Designing a minibinder against SlmA

The target is the nucleoid occlusion factor SlmA from Micrococcales, and the sequence used may cover only one domain. The site is mostly helical, with a hydrophobic patch bordered by charged and polar side chains.

Target sequence: MTTAATAKRGPYAPTRKRREAIAAAVLELVDEIGHECVTTALVSKRSGVGETTVLYHFPTKDHLLVAALERIEDTQAEESGAYEEDTILDAEAFGALATVDLDDRRNRLFLMLRGQAATPDHPAAAHFAQRTARQIDLFARLIVHSQRVGRAHPGLDPVTTARQVIAVWDGLTQVWMSDPTFDVAPVLIDAIQRLTGQNLMEIQAMLSATSNSLRS

Starting binder, 68 residues: SDSSDSLVDLILEFFDRSVERGDSEAFIAVFSFAMNFQPRPGDDDDDDEEDAAEQLRDLMRGFGFDVD

Predicted complex (target, then binder):
């Protein structure tokens, strides 16, 4: 480990490579045996990194599991751009891009850490706070654009509406995992239309068209 | 502002096309894509959102949409 040149900023490249190797090992173990069975000792063996060094970088099992989740998300961002034009989307590829499957060990890891993120000072708390901030930013921009083109009510606060839309998605996907007998899409679409005021604006457009017709 | 408009336009376009086509799986995939979007470490400009826009086009192509 080189110390002098990087004391002022960011981790050293060897430190980042080591943390990445540890995270990769955790993810392999999650895929093979589930997050419930992961231990620091198994991570040490799989990564080839001494157990004391693993604990230095990741003081608890939950820190290791958050690192695996972050690696899943980084890998998904990179792999999504790799689809070929003639690739047929099958169930396995769809599962990597779409909603949670309860039989998937990666999805069980996500759900467990999401639940734990509400605990103060839990290692997942910062991860999910940053995730929520990114989601609010993107969805507020979607709402603002929809307002500009007349597809969301102009009186809505975009950030508040974004929070509501995100909450509906989070709640619906969690309920669906416990009861996979309903179709999420029409429920979500209906909720979005209500939250964005689209149904109210459709009524207003109908009343305006009726008034114009009566005058002509 | 400008880079966000490009990705935002595509997300909204594919939401609309998924609903018009009655393709619930495509709609959920677009929504999940938006929920899971994150810039890569070290990138914080138009390149991340242009990469994401191309990823979204690839996703929709897999659902049988004609993409530009």
């Amino acid at each position: 480990m080189t110390t002098a040149a990087t004391a002022k900023r960011g981790p050293y490249a060897p430190t980042r490579k080591r943390r990445e190797a540890i995270a990769a090992a955790v993810l392999e173990l999650v895929d093979e045996i589930g997050h419930e069975c992961v231990t620091t000792a198994l991570v040490s063996k799989r990564s080839g990194v001494g157990e004391t060094t693993v604990l230095y970088h990741f003081p608890t099992k939950d820190h290791l599991l958050v690192a695996a989740l972050e690696r899943i998300e980084d890998t998904q961002a990179e792999e999504s751009g790799a689809y070929e034009e003639d690739t047929i989307l099958d169930a396995e590829a769809f599962g990597a891009l779409a909603t949670v499957d309860l039989d998937d060990r990666r999805n069980r890891l996500f759900l467990m850490l999401r639940g734990q993120a509400a605990t103060p000072d839990h290692p997942a708390a910062a991860h999910f706070a940053q995730r929520t901030a990114r989601q609010i930013d993107l969805f507020a921009r979607l709402i603002v654009h929809s307002q500009r083109v007349g597809r969301a009510h102009p009186g809505l606060d975009p950030v508040t509406t974004a929070r509501q839309v995100i909450a509906v998605w989070d709640g619906l996907t969690q309920v669906w995992m416990s009861d996979p007998t309903f179709d999420v899409a029409p429920v979500l679409i209906d909720a979005i239309q209500r939250l964005t005021g689209q149904n109210l604006m459709e009524i207003q457009a109908m009343l305006s068209a009726t008034s114009n017709s009566l005058r002509s | 502002s400008d880079s966000s408009d490009s990705l935002v336009d595509l997300i909204l376009e594919f939401f609309d096309r998924s609903v018009e086509r009655g393709d619930s799986e495509a709609f959920i995939a677009v929504f999940s894509f938006a929920m899971n979007f994150q810039p890569r470490p070290g990138d914080d400009d138009d390149d991340d959102e242009e990469d994401a826009a191309e990823q979204l086009r690839d996703l929709m192509r897999g659902f049988g949409f004609d993409v530009d």

All structures and outcomes here are computed, and none has been tested in the laboratory.

At the start, the binder's first helix lays Val8, Ile11 and Leu12 along the target's Leu138, Arg141, Leu142 and His145. Its second helix sets Phe27, Ile28, Phe31 and Met35 into the patch around target Phe139, Trp169 and Leu188, while its third touches the edge of the site. Each round mutates the reference, the best design so far, and is compared with it. Mutations are always in the binder.

Round 1. What happens when Ala29, in the second helix, changes to Glu?

Result: Predicted binding is essentially unchanged. Ala29 has no steady contact, and Glu only grazes target Ala91 and Gly95, while binder Ser32 stops packing against target Ala98. The new charge appears to find no partner, and the reference stays.

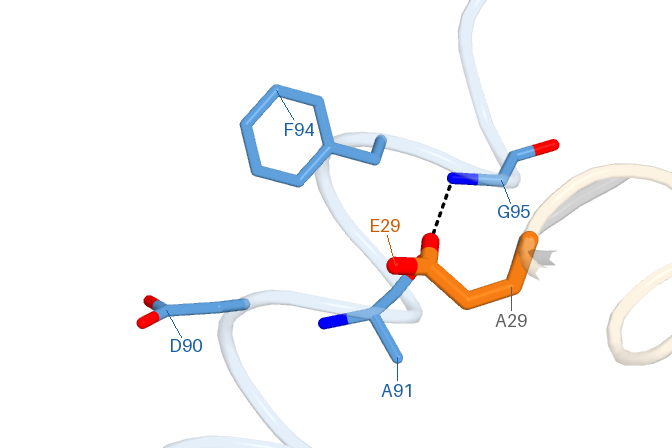
Ala29 to Glu near target Ala91 and Gly95, with the old side chain gray, the new one orange and target residues blue. The close-ups each come from a single predicted structure, whose polar contacts are dashed; the text goes by what most predictions agree on, which may be fewer bonds.

Round 2. What does Ser24 to Tyr, early in the second helix, do?

Result: Computed binding goes up. Ser only brushes the target, whereas Tyr rests on its Ala185, Pro186 and Ile189, so the ring probably helps by covering nonpolar surface. Binder Pro39 also settles against target Arg134, though Ser32 loses target Ala98. This design becomes the reference.

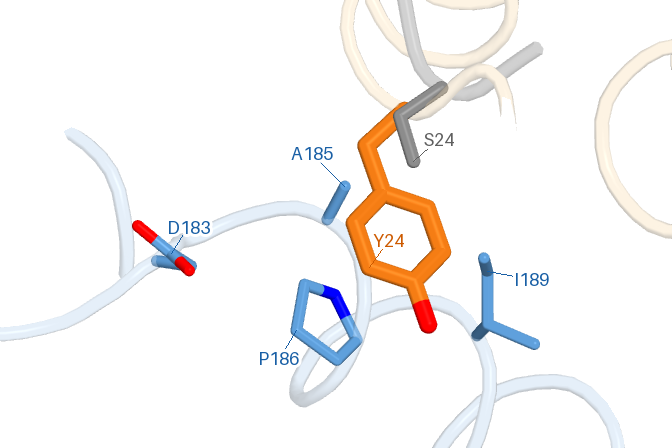
Ser24 to Tyr beside target Ala185, Pro186 and Ile189.

Round 3. How do Phe27 to Tyr, Phe31 to Tyr, Gln38 to Leu and Arg40 to Lys fare together?

Result: There is a large predicted loss, and the binder cannot be placed reliably. In the reference, Phe27 lies on target Leu188 and Ile189, and Phe31 sits among Phe139, Val165, Trp169, Leu188 and Ile192. Burying hydroxyl groups there could be costly, but the other mutations, including the one at Gln38 beside target Arg134, may contribute.

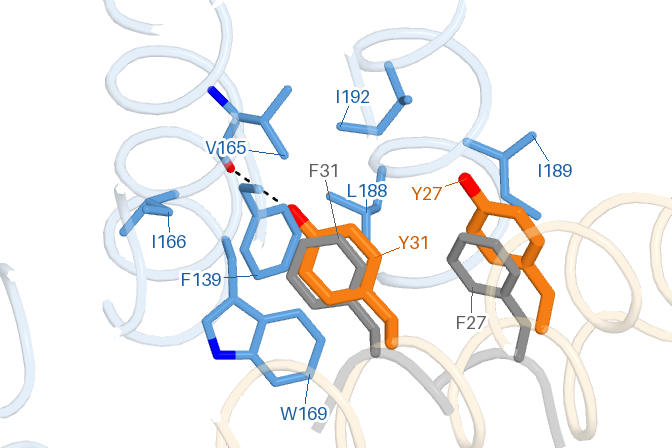
Phe31 to Tyr and Phe27 to Tyr among target Phe139, Trp169, Leu188 and Ile189.

Round 4. What comes of Tyr24 to Arg, Phe27 to Trp, Phe31 to Leu and Phe37 to Leu?

Result: Predicted binding is greatly reduced, and the binder shifts. Arg24 keeps only target Ile189, Trp27 trades Leu188 for Ile192, Leu31 no longer reaches Val165 or Leu188, and Leu37 scarcely touches Leu138, where Phe was packed. Shape seems to matter as well as hydrophobicity, though no mutation can be singled out.

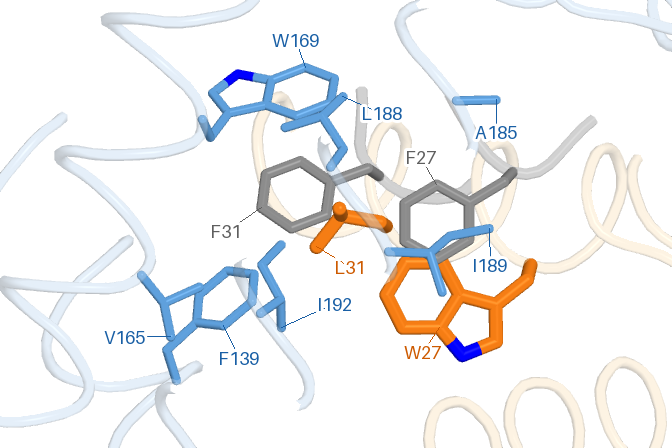
Phe31 to Leu and Phe27 to Trp near target Val165, Trp169, Leu188 and Ile192.

Round 5. What is the effect of Asp58 to Ala in the third helix?

Result: Computed binding stays about level. Asp58 makes no lasting contact, and Ala just skims target Tyr83, Glu84 and Phe94. This charge seems to matter little, and the reference is kept.

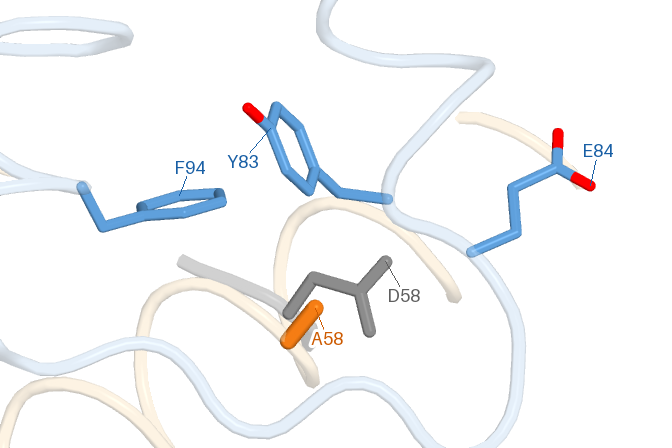
Asp58 to Ala near target Tyr83, Glu84 and Phe94.

Round 6. What about Val19 to Leu, Phe27 to Lys, Phe37 to Met and Arg40 to Glu?

Result: Computed binding falls sharply, leaving no dependable model of the complex. Val19 and Arg40 hardly touch the target in the reference, while Phe27 covers its Leu188 and Ile189 and Phe37 its Leu138. A charged Lys on that nonpolar surface is a plausible cause, but is not tested alone.

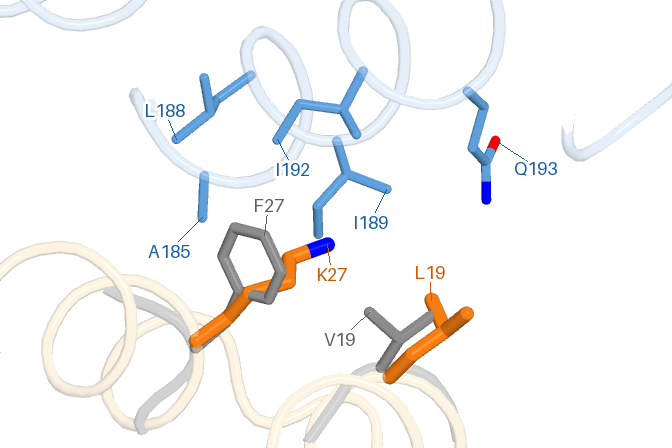
Phe27 to Lys and Val19 to Leu, overlaid on the reference pose near target Leu188, Ile189 and Ile192.

Round 7. How does the binder respond to Pro39 to Gln with Gly62 to Glu?

Result: Predicted binding is reduced. Pro39, at the end of the second helix, packs against target Arg134; Gln barely reaches it, and binder Gln38 loses its packing there too. Glu62, replacing a Gly with no steady contact, brushes target Gly81 and Glu85. Looser packing or repulsion between acids could each be responsible.

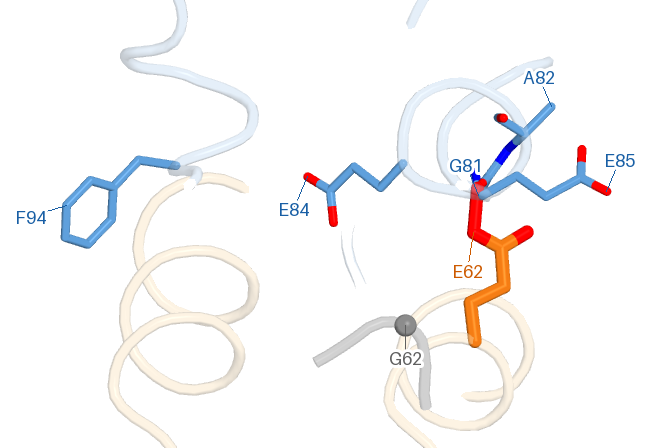
Gly62 to Glu near target Gly81, Glu84 and Glu85.

Round 8. What follows from Phe27 to Gln and Gln55 to Asn?

Result: The predicted loss is large, and the binder moves. Gln27 retains target Ile189 but not Leu188. In the third helix, Gln55 hydrogen bonds to target Ser80 and the Ala77 backbone, whereas the shorter Asn bonds only to the Ser80 backbone. Losing the ring from a hydrophobic spot may be the greater cost, but the two effects are not separated.

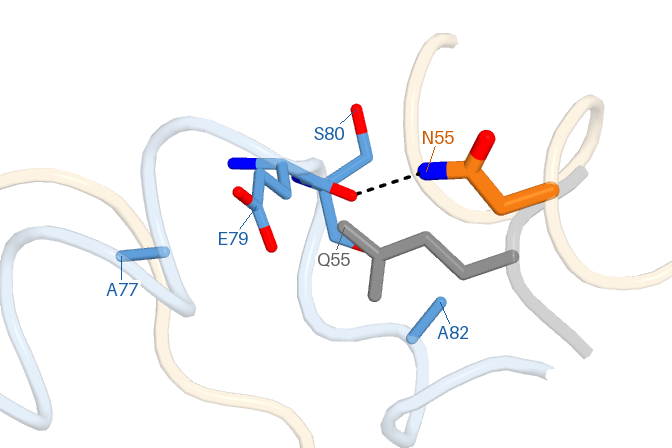
Gln55 to Asn beside target Ala77 and Ser80.

Round 9. What do Phe31 to Trp, Asn36 to Ser, Phe37 to Ile and Arg40 to Leu do together?

Result: Predicted binding drops steeply, and the binder's position becomes uncertain. Trp may not fit where Phe31 nestles between target Phe139 and Trp169. The mutations also remove Asn36, which hydrogen bonds to target Arg131, and the Phe37 ring on target Leu138, so the cause remains open.

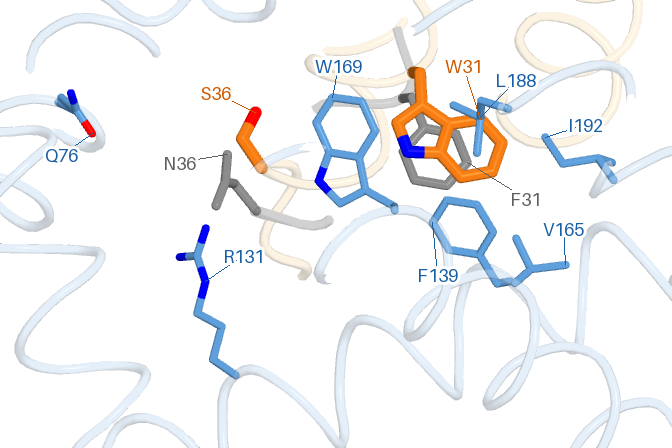
Phe31 to Trp and Asn36 to Ser with target Arg131, Phe139 and Trp169.

Round 10. What happens with Ala34 to Leu in the second helix?

Result: Computed binding goes far down, with no trustworthy placement of the binder. Ala34 lies directly against target Phe139. Both Ala and Leu are nonpolar and suit helices, so the likeliest explanation is lack of room for the larger side chain.

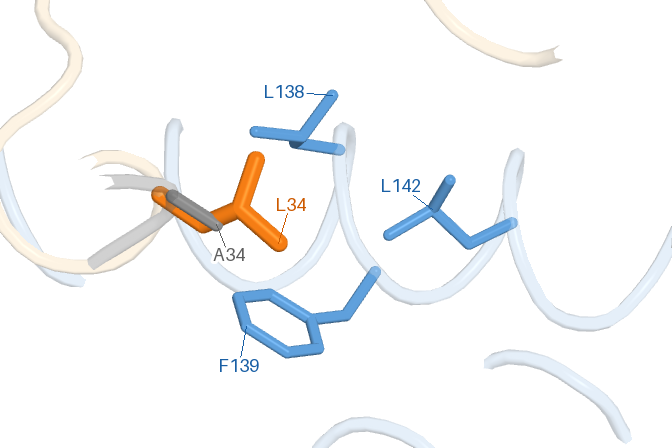
Ala34 to Leu beside target Leu138, Phe139 and Leu142.

Round 11. How do Asp5 to Gly, Val8 to Phe, Ala34 to Pro and Gln38 to Glu play out?

Result: They bring a large predicted loss and no reliable docked structure. In the reference, Val8 packs against target Arg141, Leu142 and His145, Ala34 against Phe139, and Gln38 against Arg134, while Asp5 is peripheral. Pro could disrupt the second helix and Phe could crowd the first, but neither is isolated.

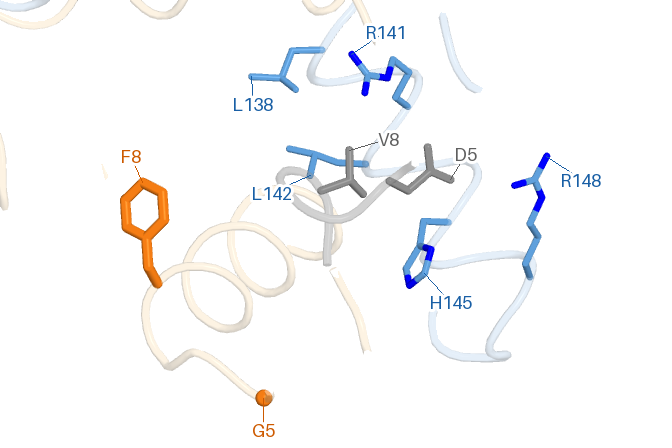
Val8 to Phe and Asp5 to Gly, overlaid on the reference pose near target Arg141, Leu142 and His145.

Round 12. What does Leu59 to Met do in the third helix?

Result: Predicted binding is about the same. Neither side chain makes steady contact with the target, so this conservative swap probably leaves the interface alone. The reference stands.

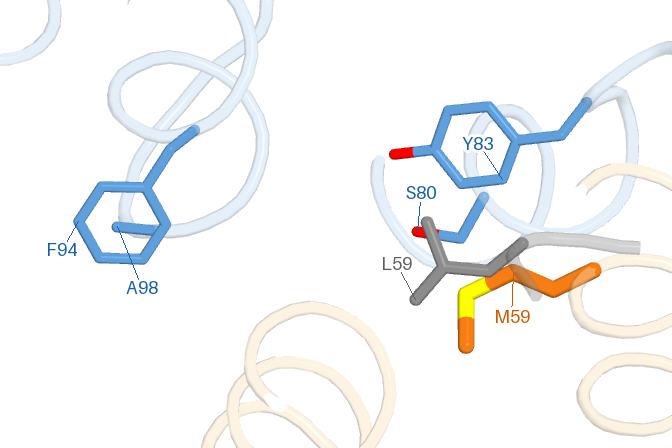
Leu59 to Met near target Ser80, Tyr83 and Phe94.

Round 13. What comes of Val8 to Trp in the first helix?

Result: Computed binding goes down. Trp touches the same target Arg141, Leu142 and His145 as Val, but the binder shifts. Despite some new contacts, Ile11 leaves target Leu138, Ser32 leaves target Trp169, and the Met35 backbone loses its hydrogen bond to target Gln135. The bulky ring seems to nudge both helices out of place.

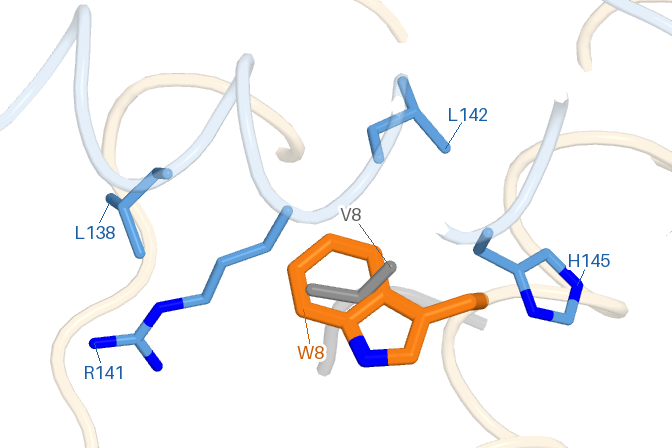
Val8 to Trp against target Arg141, Leu142 and His145.

Round 14. And Leu12 to Lys, one turn along that helix?

Result: Predicted binding is much reduced. Leu packs against target Leu142 and His145; Lys keeps only His145 and brings its positive charge near target Arg151. Lost hydrophobic packing, perhaps compounded by repulsion, would explain the drop.

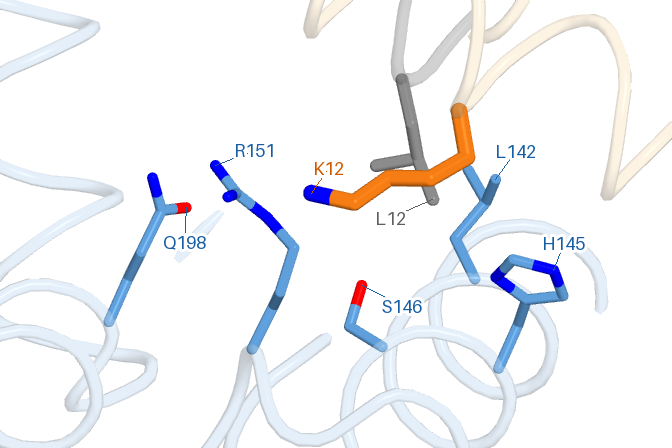
Leu12 to Lys near target Leu142, His145 and Arg151.

Round 15. What about Leu12 to Asn, Tyr24 to Gln, Ala29 to Leu and Leu59 to Pro?

Result: Computed binding goes down heavily, and no convincing complex emerges. Polar residues replace Leu12, which covers target Leu142, and Tyr24, which covers target Ala185, Pro186 and Ile189. Ala29 and Leu59 lack steady contacts, but Pro could break the third helix. The outcome fits a need for hydrophobicity at position 12 without proving it.

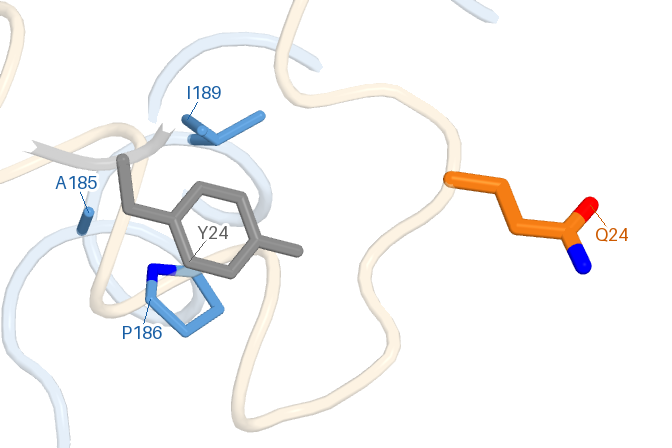
Tyr24 to Gln, overlaid on the reference pose beside target Ala185, Pro186 and Ile189.

Round 16. How does Tyr24 to Asn fare with Gln38 to Ala?

Result: Predicted binding is improved. Asn24 keeps only target Ala185, Ala38 packs against target Arg134 as Gln did, and Pro39 loses its packing there. These contacts do not explain the gain. Ala may steady the helix, but neither mutation is tested alone. Both pass into the new reference.

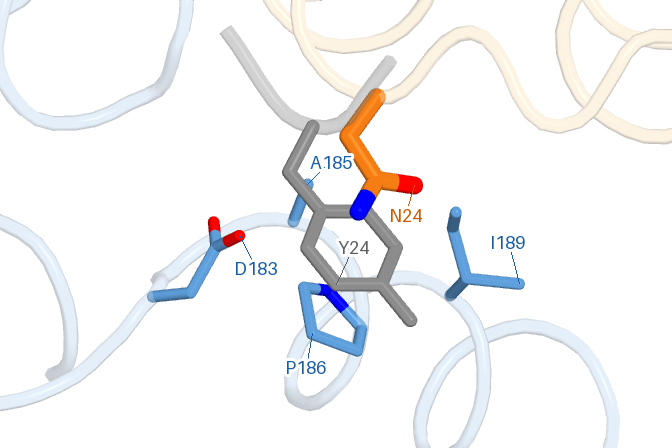
Tyr24 to Asn beside target Ala185, Pro186 and Ile189.

Round 17. What follows from Asp16 to Arg, Glu25 to Val, Pro39 to Ala and Gln55 to His?

Result: There is a predicted gain, with a shift in pose, and all four mutations are kept. Val25 packs against target Thr87 and Leu89, where Glu had no steady contact. Ala39 meets target Arg131 and hydrogen bonds through its backbone to Arg134, which Pro only grazed. His55 rests on target Glu78, replacing a Gln that by now hardly touches the target. Arg16 gives up a salt bridge to target Arg151 and lies against it despite their like charges. The added packing may outweigh that cost, but credit cannot be divided.

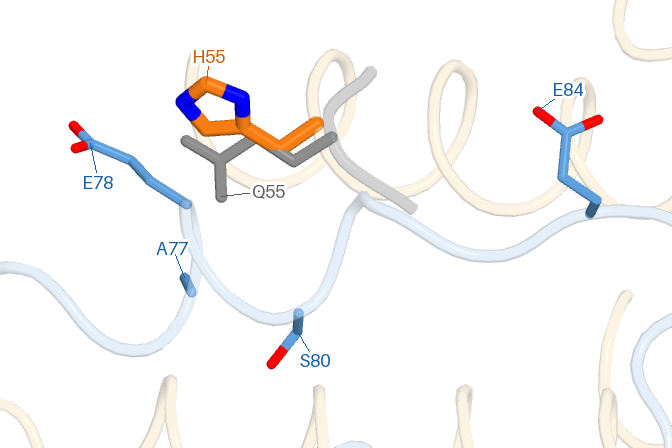
Gln55 to His near target Ala77, Glu78 and Ser80.

The best design is the one from round 17, with a confidently modelled interface and predicted binding far better than at the start. It carries Asp16 to Arg, Ser24 to Asn, Glu25 to Val, Gln38 to Ala, Pro39 to Ala and Gln55 to His.

Final binder: SDSSDSLVDLILEFFRRSVERGDNVAFIAVFSFAMNFAARPGDDDDDDEEDAAEHLRDLMRGFGFDVD

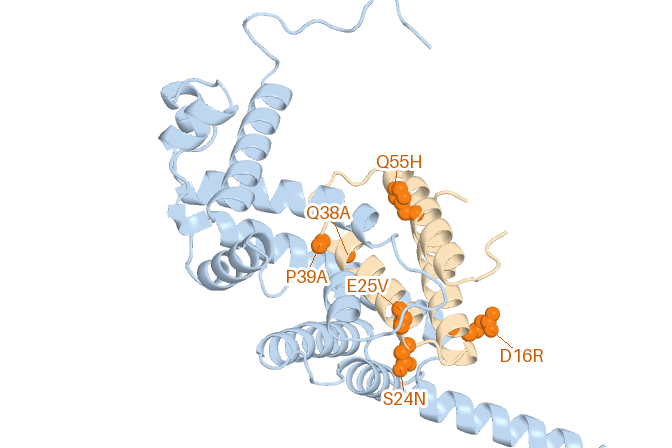
The final complex, with the target pale blue, the binder pale orange and side chains that differ from the start as orange spheres.

What does this target want from a binder? The predictions favor a helix that fills the hydrophobic patch closely, with binder Phe27 on target Ile189 and Ile192, and Ile28, Phe31 and Met35 around target Trp169. Every design replacing Phe27 or Phe31 shows a large predicted loss, though always alongside other mutations. Single mutations give firmer evidence for a small Ala34 against target Phe139, and for a compact Val8 and a hydrophobic Leu12 against target Leu142 and His145.

The rim is more flexible. Tyr or Asn at binder position 24, Val25 by target Leu89, Ala38 and Ala39 by target Arg134, and His55 by target Glu78 all appear in predicted gains, though only Tyr24 is tested alone. The single swaps at 29, 58 and 59 change little. The predictions argue against bulk at 8 and 34, a positive charge at 12 and, less directly, polar or reshaped side chains at 27 and 31.